Designing a minibinder against a dinitrogenase iron-molybdenum cofactor biosynthesis protein

The starting design is a 65-residue minibinder with an N-terminal loop and two helices, all of which touch the target, a bacterial dinitrogenase iron-molybdenum cofactor biosynthesis protein. Every structure here is a model, and every verdict on binding comes from a calculation, not an experiment.

Target sequence: MKICITSQGNNLDSEIDPRFGRCKYFIFVDKDGLEFEAIQNPNVEARGGAGIQSGQLVAGREVEAVLTGNVGPNAFETLKAANIDVITGLSGTVKEAIARYKKGEFEVTQGPSVSSKFGLPS

Starting design: GPPPPPEPGDDDELSPKQRILFRLLLIAIAIYNLLKKRGADPRVEEFFEAIFEILLRLIKEEAEQ

Predicted starting complex, target first:
């Protein structure tokens, strides 16, 4: 099992970055849960398709799932093409997201989670 | 005031030309993954890496006008 979590910092105690395409870091965790690699996202300031570029970056690393706050339609399509499950709506620390993933306490997003305006339930 | 809502800026709207390039990228990813499941040799890896790099560059260059 290898998964990717979007993160505001370079370690497991960091807060989840709610953005996928322009997150600050990608954290990749091996199936043992003992090893991780943090990669600073080169696409934070990319113009014209940060979601596409970040999606391809993650797809190249053979992960089974991405854990993030939100994902747009282009990013979602890119990850789906690579057969990567997308899990959205996560917050808190990277470590907490990993724990919930291992316990199966999540639902795989079936489409892009492009947020509407900030507010209460629609 | 309250913090601004998360922006969908990581998923910019694509021009028609970018949309075509993106569809080509998606096809390439799908083919690559099928070949990789069969134990793709290093030349296949290099070929698709070059394809992805070219397509991503073209998408990026289209936005830089």
């Amino acid at each position: 099992m290898k998964i990717c979590i979007t993160s505001q910092g370079n370690n497991l105690d960091s807060e989840i970055d709610p953005r996928f395409g322009r997150c600050k870091y990608f954290i990749f965790v091996d199936k043992d849960g003992l090893e991780f690699e943090a990669i600073q996202n080169p696409n934070v300031e990319a113009r014209g398709g940060a979601g596409i570029q970040s999606g391809q970056l993650v797809a190249g690393r053979e992960v089974e799932a991405v854990l993030t706050g939100n994902v747009g339609p282009n990013a979602f399509e890119t990850l789906k093409a690579a057969n990567i499950d997308v899990i959205t709506g996560l917050s808190g620390t990277v470590k907490e997201a990993i724990a919930r993933y291992k316990k199966g306490e999540f639902e795989v997003t079936q489409g892009p989670s492009v947020s509407s305006k900030f507010g209460l339930p629609s | 005031g309250p913090p601004p809502p998360p922006e969908p800026g990581d998923d910019d709207e694509l021009s028609p030309k970018q949309r075509i390039l993106f569809r080509l990228l998606l096809i390439a990813i799908a083919i690559y993954n099928l070949l990789k499941k069969r134990g793709a040799d290093p030349r296949v890896e290099e070929f698709f890496e070059a394809i992805f790099e070219i397509l991503l560059r073209l998408i990026k260059e289209e936005a830089e006008q």

In the binder's loop, Asp10 and Asp11 hydrogen-bond to the target's backbone, Asp12 forms a salt bridge with target Arg22, and Leu14 rests against target Ile52 and Asn74. The first helix lays Phe22, Leu26, Ile29 and Asn33 along the target's helical surface from Asn74 to Ala82, with Lys36 reaching target Glu62. From the second helix, Phe52 and Leu56 meet target Gln56.

Each mutant carries replacements in the binder and is compared with the baseline, the best design up to that point.

Problem: What happens when Ala30, in the first helix, changes to Arg?

Solution: The replacement is predicted to improve binding, and this mutant becomes the baseline. Alanine only grazes target Ala81, whereas arginine lies against it. The longer side chain probably covers a small nonpolar patch that a methyl group can hardly reach.

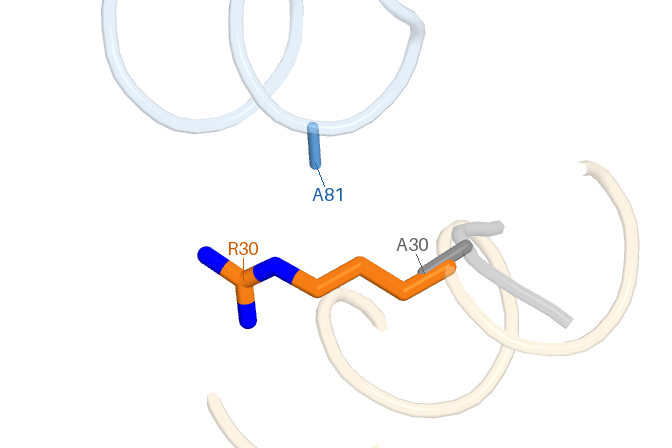
Ala30 to Arg beside target Ala81, with the old side chain gray, the new one orange and the target blue. In every panel, a dashed line is a polar contact in that particular model; the text follows the consensus of the predictions, so the two can differ.

Problem: How does the design respond to Gly9 to Arg in the loop and Asn33 to Gln in the first helix?

Solution: Predicted affinity is higher, and both replacements are carried forward. Gly9 brushes target Arg22, while Arg9 has no lasting contact. Position 33 trades a hydrogen bond to the backbone of target Ala81 for packing against Ala82. Glutamine's extra reach may suit that spot, but neither replacement can be credited separately.

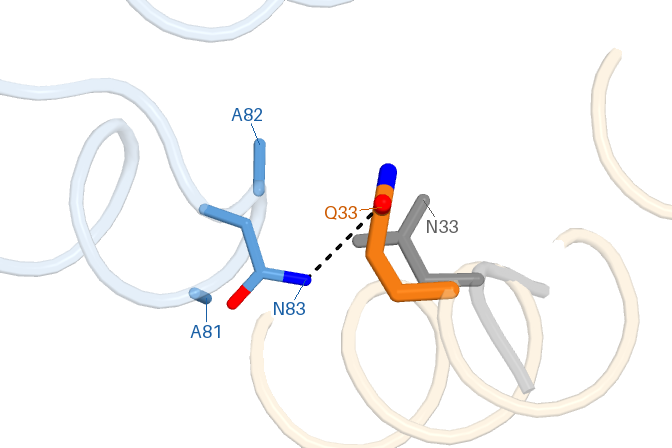
Asn33 to Gln, with target Ala81, Ala82 and Asn83.

Problem: What follows from Leu24 to Met in the first helix and Glu46 to Ala in the second?

Solution: Predicted binding is essentially unchanged, so the baseline stays. Neither position engages the target before or after, which probably explains the tolerance.

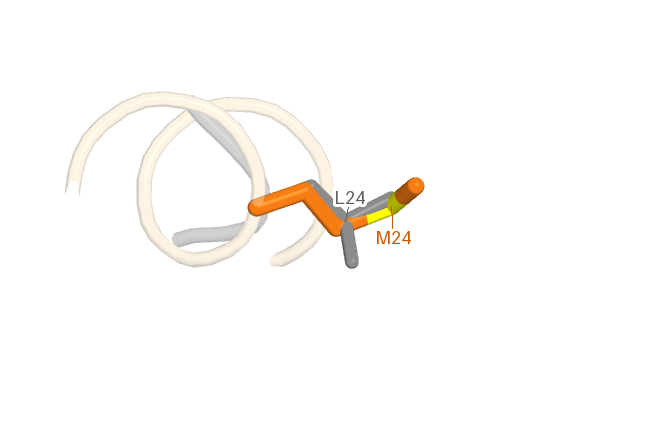
Leu24 to Met, with no target residue close enough to draw.

Problem: What is the effect of Asp12 to Leu in the loop?

Solution: It is computed to be unfavorable and is dropped. In this baseline Asp12 lightly touches target Asn74; leucine leans on Pro73 instead. A small, charged side chain may fit this polar neighborhood better than a hydrophobic one.

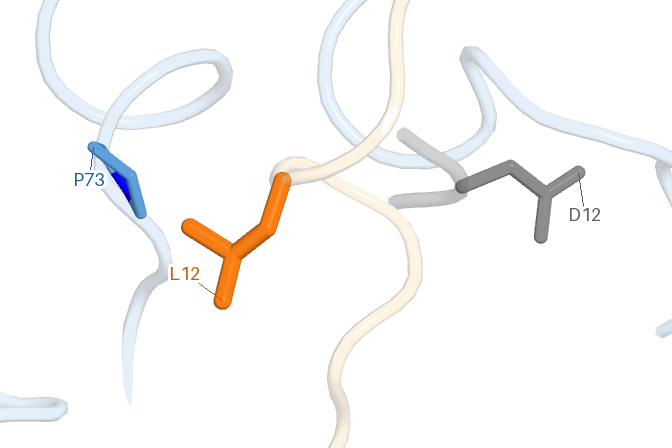
Asp12 to Leu near target Pro73, with the old binder overlaid on the new pose.

Problem: How do Gln18 to Glu and Ile31 to Ala, both in the first helix, affect the design?

Solution: Together they are computed to be favorable, giving a new baseline. Neither position holds a contact with the target in either form. The binder shifts its pose, so the effect may be indirect; the contacts at these positions do not explain it.

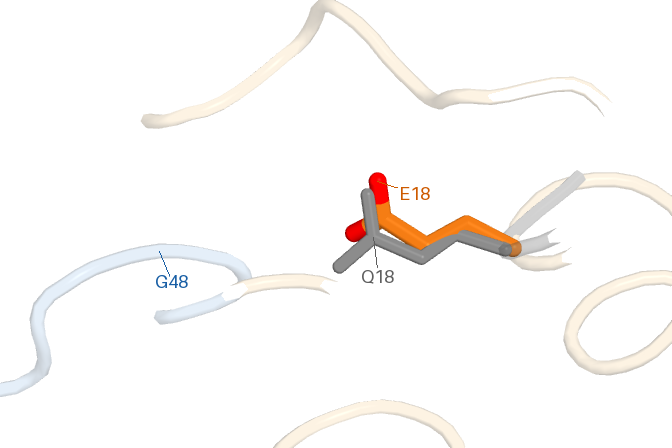
Gln18 to Glu, with target Gly48.

Problem: What comes of Phe22 to Leu and Ile29 to Val in the first helix?

Solution: Predicted affinity is far lower, and the pair is discarded. Binder position 22 still meets target Ile52 and Asn74, and position 29 still meets Ala81 and Ala82. Binder Leu26 gains target Thr78, but binder Asp11 loses the salt bridge it makes to target Arg22 in the baseline. The smaller side chains may fill the same sites less completely.

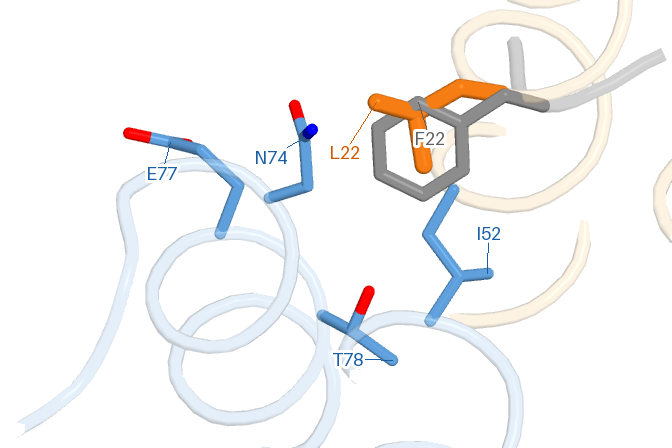
Phe22 to Leu among target Ile52, Asn74, Glu77 and Thr78.

Problem: How does a mutant with Leu25 to Ile and Arg30 to Gln, again in the first helix, compare?

Solution: It is predicted to impair binding severely and is set aside. Position 25 skims target Ile52 either way. Gln30 has only slight contact with target Ala81, and the backbone of binder Leu56 loses its hydrogen bond to target Gln53. This fits a need for length at position 30, though the β-branched Ile25 could also disturb the helix.

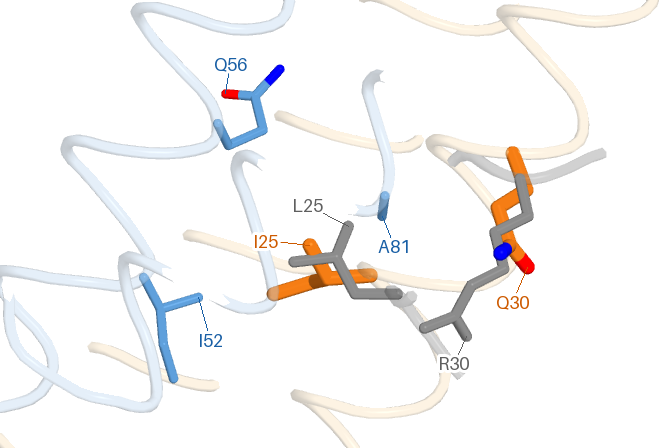
Arg30 to Gln and Leu25 to Ile, with target Ile52, Gln56 and Ala81.

Problem: What results from Asp11 to Glu in the loop and Phe52 to Tyr in the second helix?

Solution: The combination is computed to be unfavorable and is not kept. Asp11 sits against target Arg22 and Ala50 and forms a salt bridge with the arginine. Glu11 loses that bridge and only glances off nearby residues, while Tyr52 keeps the contact with target Gln56. Side-chain length may matter as much as charge at position 11, although the tyrosine could contribute.

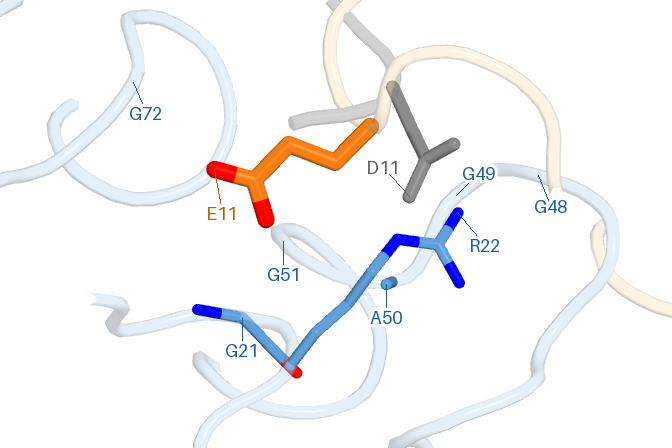
Asp11 to Glu, with target Arg22, Ala50 and neighboring glycines.

Problem: What do Leu26 to Met and Gln33 to Leu do in the first helix?

Solution: Predicted affinity is lower, and the baseline stands. Met26 adds target Thr78 to the existing Glu77 contact, Leu33 stays on target Ala82, and binder Asp11 gains a hydrogen bond to the backbone of target Gly49. These added contacts do not account for the decline.

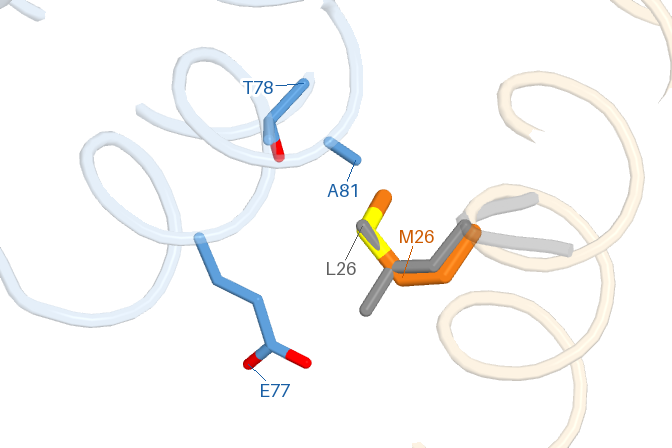
Leu26 to Met, with target Glu77, Thr78 and Ala81.

Problem: What happens with Leu14 to Ala in the loop and Lys36 to Ile in the first helix?

Solution: The pair is predicted to impair binding greatly and is rejected. In the baseline, Leu14 covers target Ile52 and Asn74, and Lys36 forms a salt bridge with target Glu62. The mutant cannot be placed reliably, so its contacts are unknown. Removing nonpolar bulk and a complementary charge together plausibly costs it its anchoring.

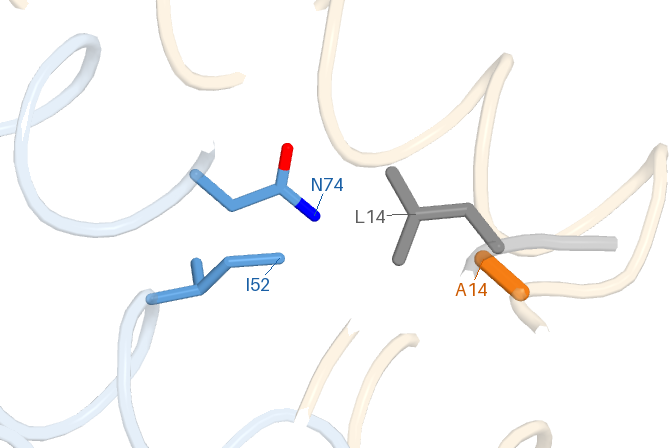
Leu14 to Ala, with target Ile52 and Asn74.

Problem: How does Asp10 to Gly, in the loop, fare?

Solution: It is computed to be neutral, leaving the baseline in place. Although Asp10 touches the target in the starting design, it no longer does so consistently, and neither does glycine. Binder Tyr32 gains a hydrogen bond to target Glu62 without evident benefit.

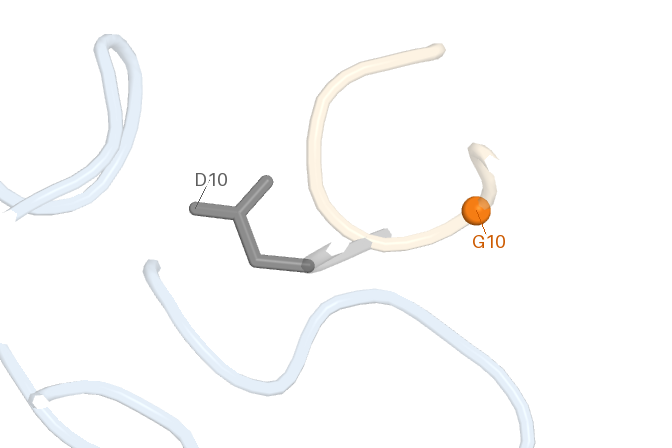
Asp10 to Gly, with the old binder overlaid on the new pose and no target residue near enough to show.

Problem: What is the result of Asp12 to Pro in the loop and Leu34 to Ala in the first helix?

Solution: Predicted affinity falls, so neither is retained. In the present baseline, Asp12 nestles against target Pro73 and hydrogen-bonds through its backbone to Asn74. Proline keeps neither contact, and the salt bridge from binder Asp11 to target Arg22 disappears. Position 34 is off the interface, making a disturbed loop the likelier explanation, though not a proven one.

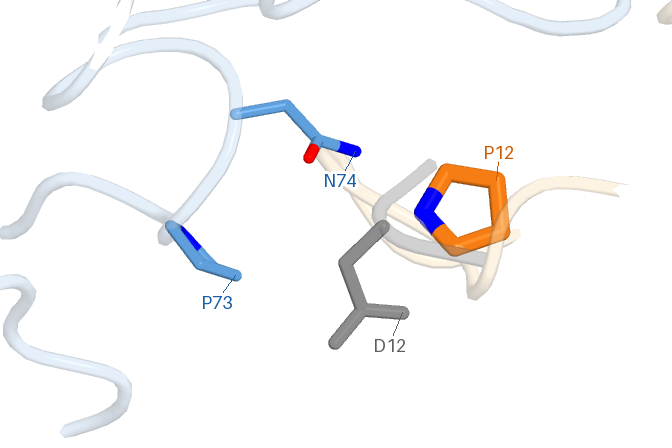
Asp12 to Pro, with target Pro73 and Asn74.

Problem: What does Leu56 to Tyr do in the second helix?

Solution: This replacement is predicted to impair binding and is not adopted. Tyrosine still touches target Gln53 and Gln56, but exchanges the backbone hydrogen bond to Gln53 for a bond to target Asn43. The pose shifts: binder Asp11 bonds to target Gly49, binder Leu25 reaches target Gln56, and binder Phe52 swaps packing on that glutamine for a backbone hydrogen bond. Binder Lys36 loses its salt bridge to target Glu62. The bulky ring seems to force a less suitable seating.

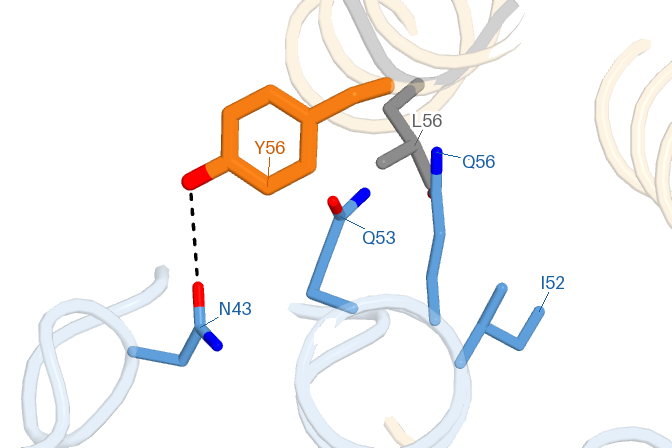
Leu56 to Tyr, with target Asn43, Ile52, Gln53 and Gln56.

Problem: How do Phe22 to Met and Leu26 to Met work out in the first helix?

Solution: They are computed to be strongly unfavorable and are left behind. Met22 keeps target Ile52 and Asn74 and adds Glu77, while Met26 adds Thr78. Binder Leu56 loses its backbone bond to target Gln53. Flexible methionines may touch more residues yet fit less snugly. Both mutants lacking the binder's Phe22 fare much worse, which suggests that the ring matters, though each has another replacement.

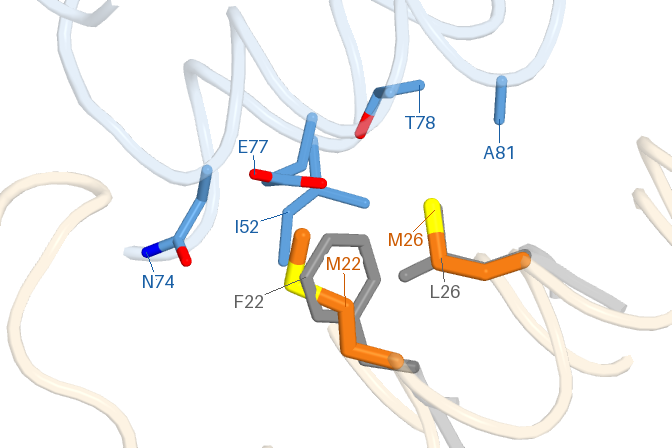
Phe22 to Met and Leu26 to Met, with target Ile52, Asn74, Glu77, Thr78 and Ala81.

Problem: What follows from the loop replacements Asp10 to Tyr and Leu14 to Tyr?

Solution: Predicted affinity drops sharply, and the baseline is kept. Position 10 remains without a stable partner. Tyr14 retains target Ile52 and Asn74 and extends to Gly49. Taken with the Ala14 mutant, this hints that the site suits a medium-sized aliphatic group, but neither mutant isolates position 14.

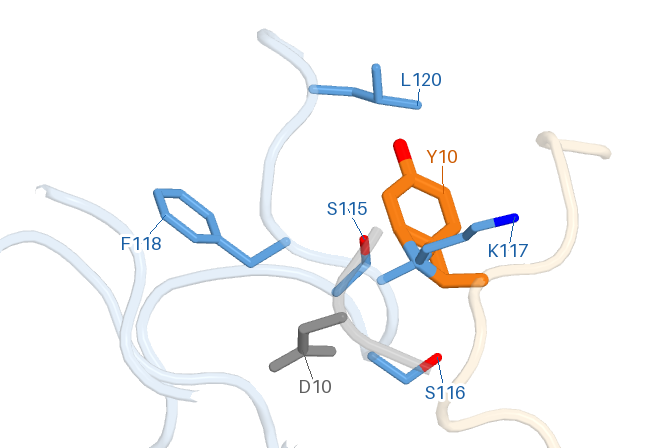
Asp10 to Tyr near target Ser115 to Phe118 and Leu120, with the old binder overlaid on the new pose.

Problem: What is the outcome of Asp12 to Ser in the loop and Phe52 to Asn in the second helix?

Solution: The mutant is predicted to impair binding and goes no further. Ser12 keeps target Pro73 but loses the backbone bond to Asn74, and Asn52 scarcely reaches target Gln56. Binder Leu56 also loses its bond to target Gln53. A new salt bridge from binder Arg30 to target Glu77, and contact between binder Lys60 and target Gln53, apparently fail to compensate.

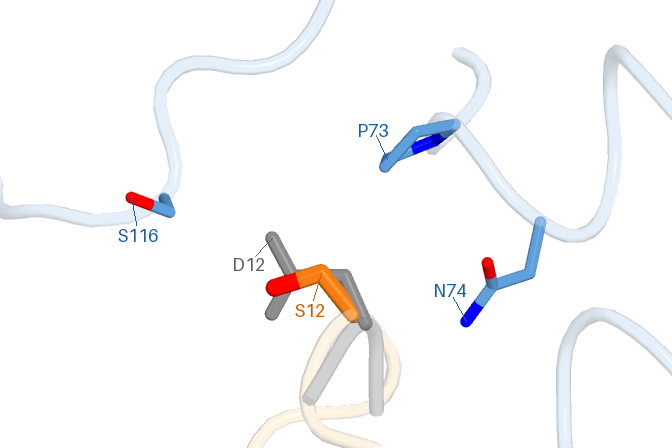
Asp12 to Ser, with target Pro73, Asn74 and Ser116.

Problem: How does the design respond to Pro6 to Ser together with Asp10 to Gly, both in the loop?

Solution: Predicted affinity is about the same, so the baseline remains. Neither position grips the target before or after. Since Gly10 alone is neutral, Ser6 appears to be tolerated too.

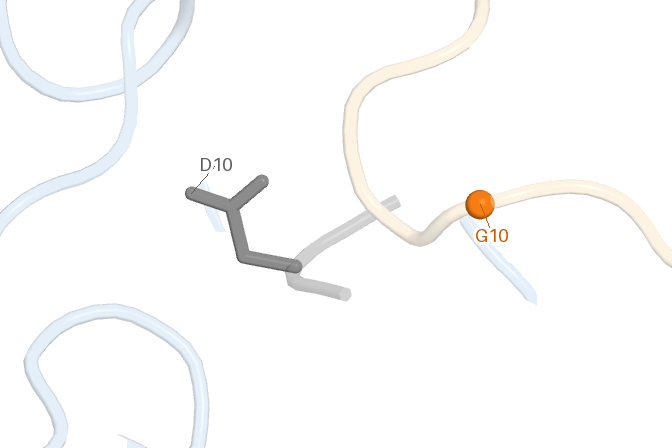
Asp10 to Gly, with the old binder superimposed on the new pose and no target residue in range.

Problem: What comes of Asp12 to Pro in the loop and Tyr32 to His in the first helix?

Solution: The pair is computed to be unfavorable and is discarded. Pro12 loses target Pro73 and the backbone bond to Asn74, which it now merely brushes. His32 gives up a faint contact with target Glu62. Binder Asp11 again loses its bridge to target Arg22, and binder Leu14 leaves target Ile52. Leucine, serine and proline at position 12 all accompany lower predicted affinity, suggesting that aspartate helps seat the loop.

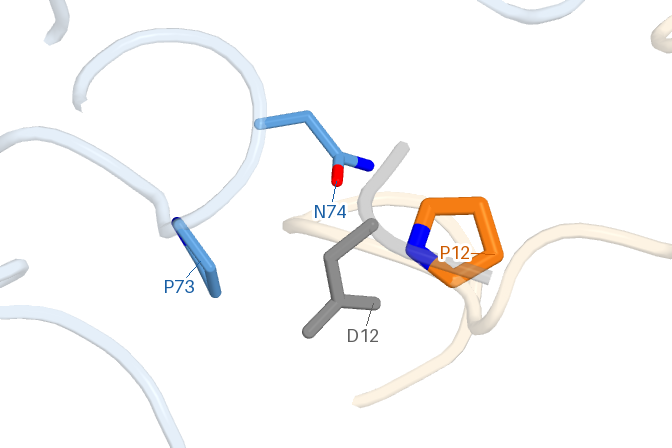
Asp12 to Pro beside target Pro73 and Asn74.

The best design overall carries Gly9 to Arg, Gln18 to Glu, Ala30 to Arg, Ile31 to Ala and Asn33 to Gln. Its predicted binding is far better than that of the starting design, and its interface is modelled with confidence.

Final design: GPPPPPEPRDDDELSPKERILFRLLLIAIRAYQLLKKRGADPRVEEFFEAIFEILLRLIKEEAEQ

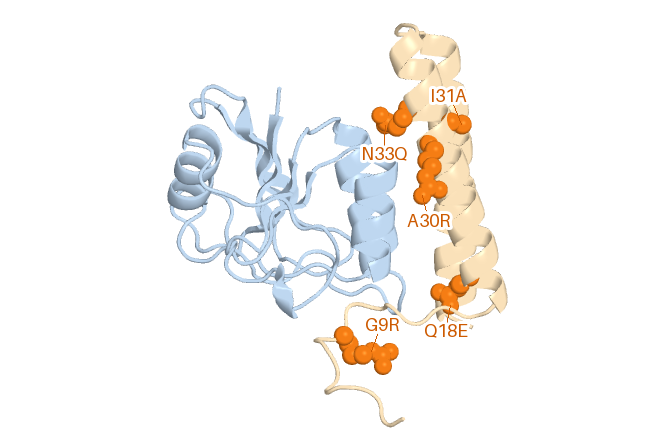
The final complex, with the target pale blue, the binder pale orange and side chains that differ from the start as orange spheres.

In the binder's loop, the predictions favor a short acid at position 11 for target Arg22, aspartate at 12 beside target Pro73 and Asn74, and leucine at 14 against target Ile52. In the first helix they favor Phe22 over target Ile52 and Asn74, Leu26 on Glu77, and Ile29, a long Arg30 and Gln33 over the target's Ala81 and Ala82, with a positive Lys36 facing target Glu62. In the second helix, Phe52 and Leu56 suit the surface around target Gln53 and Gln56. Many of these preferences rest on paired replacements and are therefore tentative.

Binder positions 6, 24 and 46 tolerate the replacements tried, and position 10 accepts glycine. The predictions argue against replacing Asp12, enlarging Leu56 to tyrosine, shrinking the nonpolar side chains at the interface, or swapping in methionines simply to reach more of the target.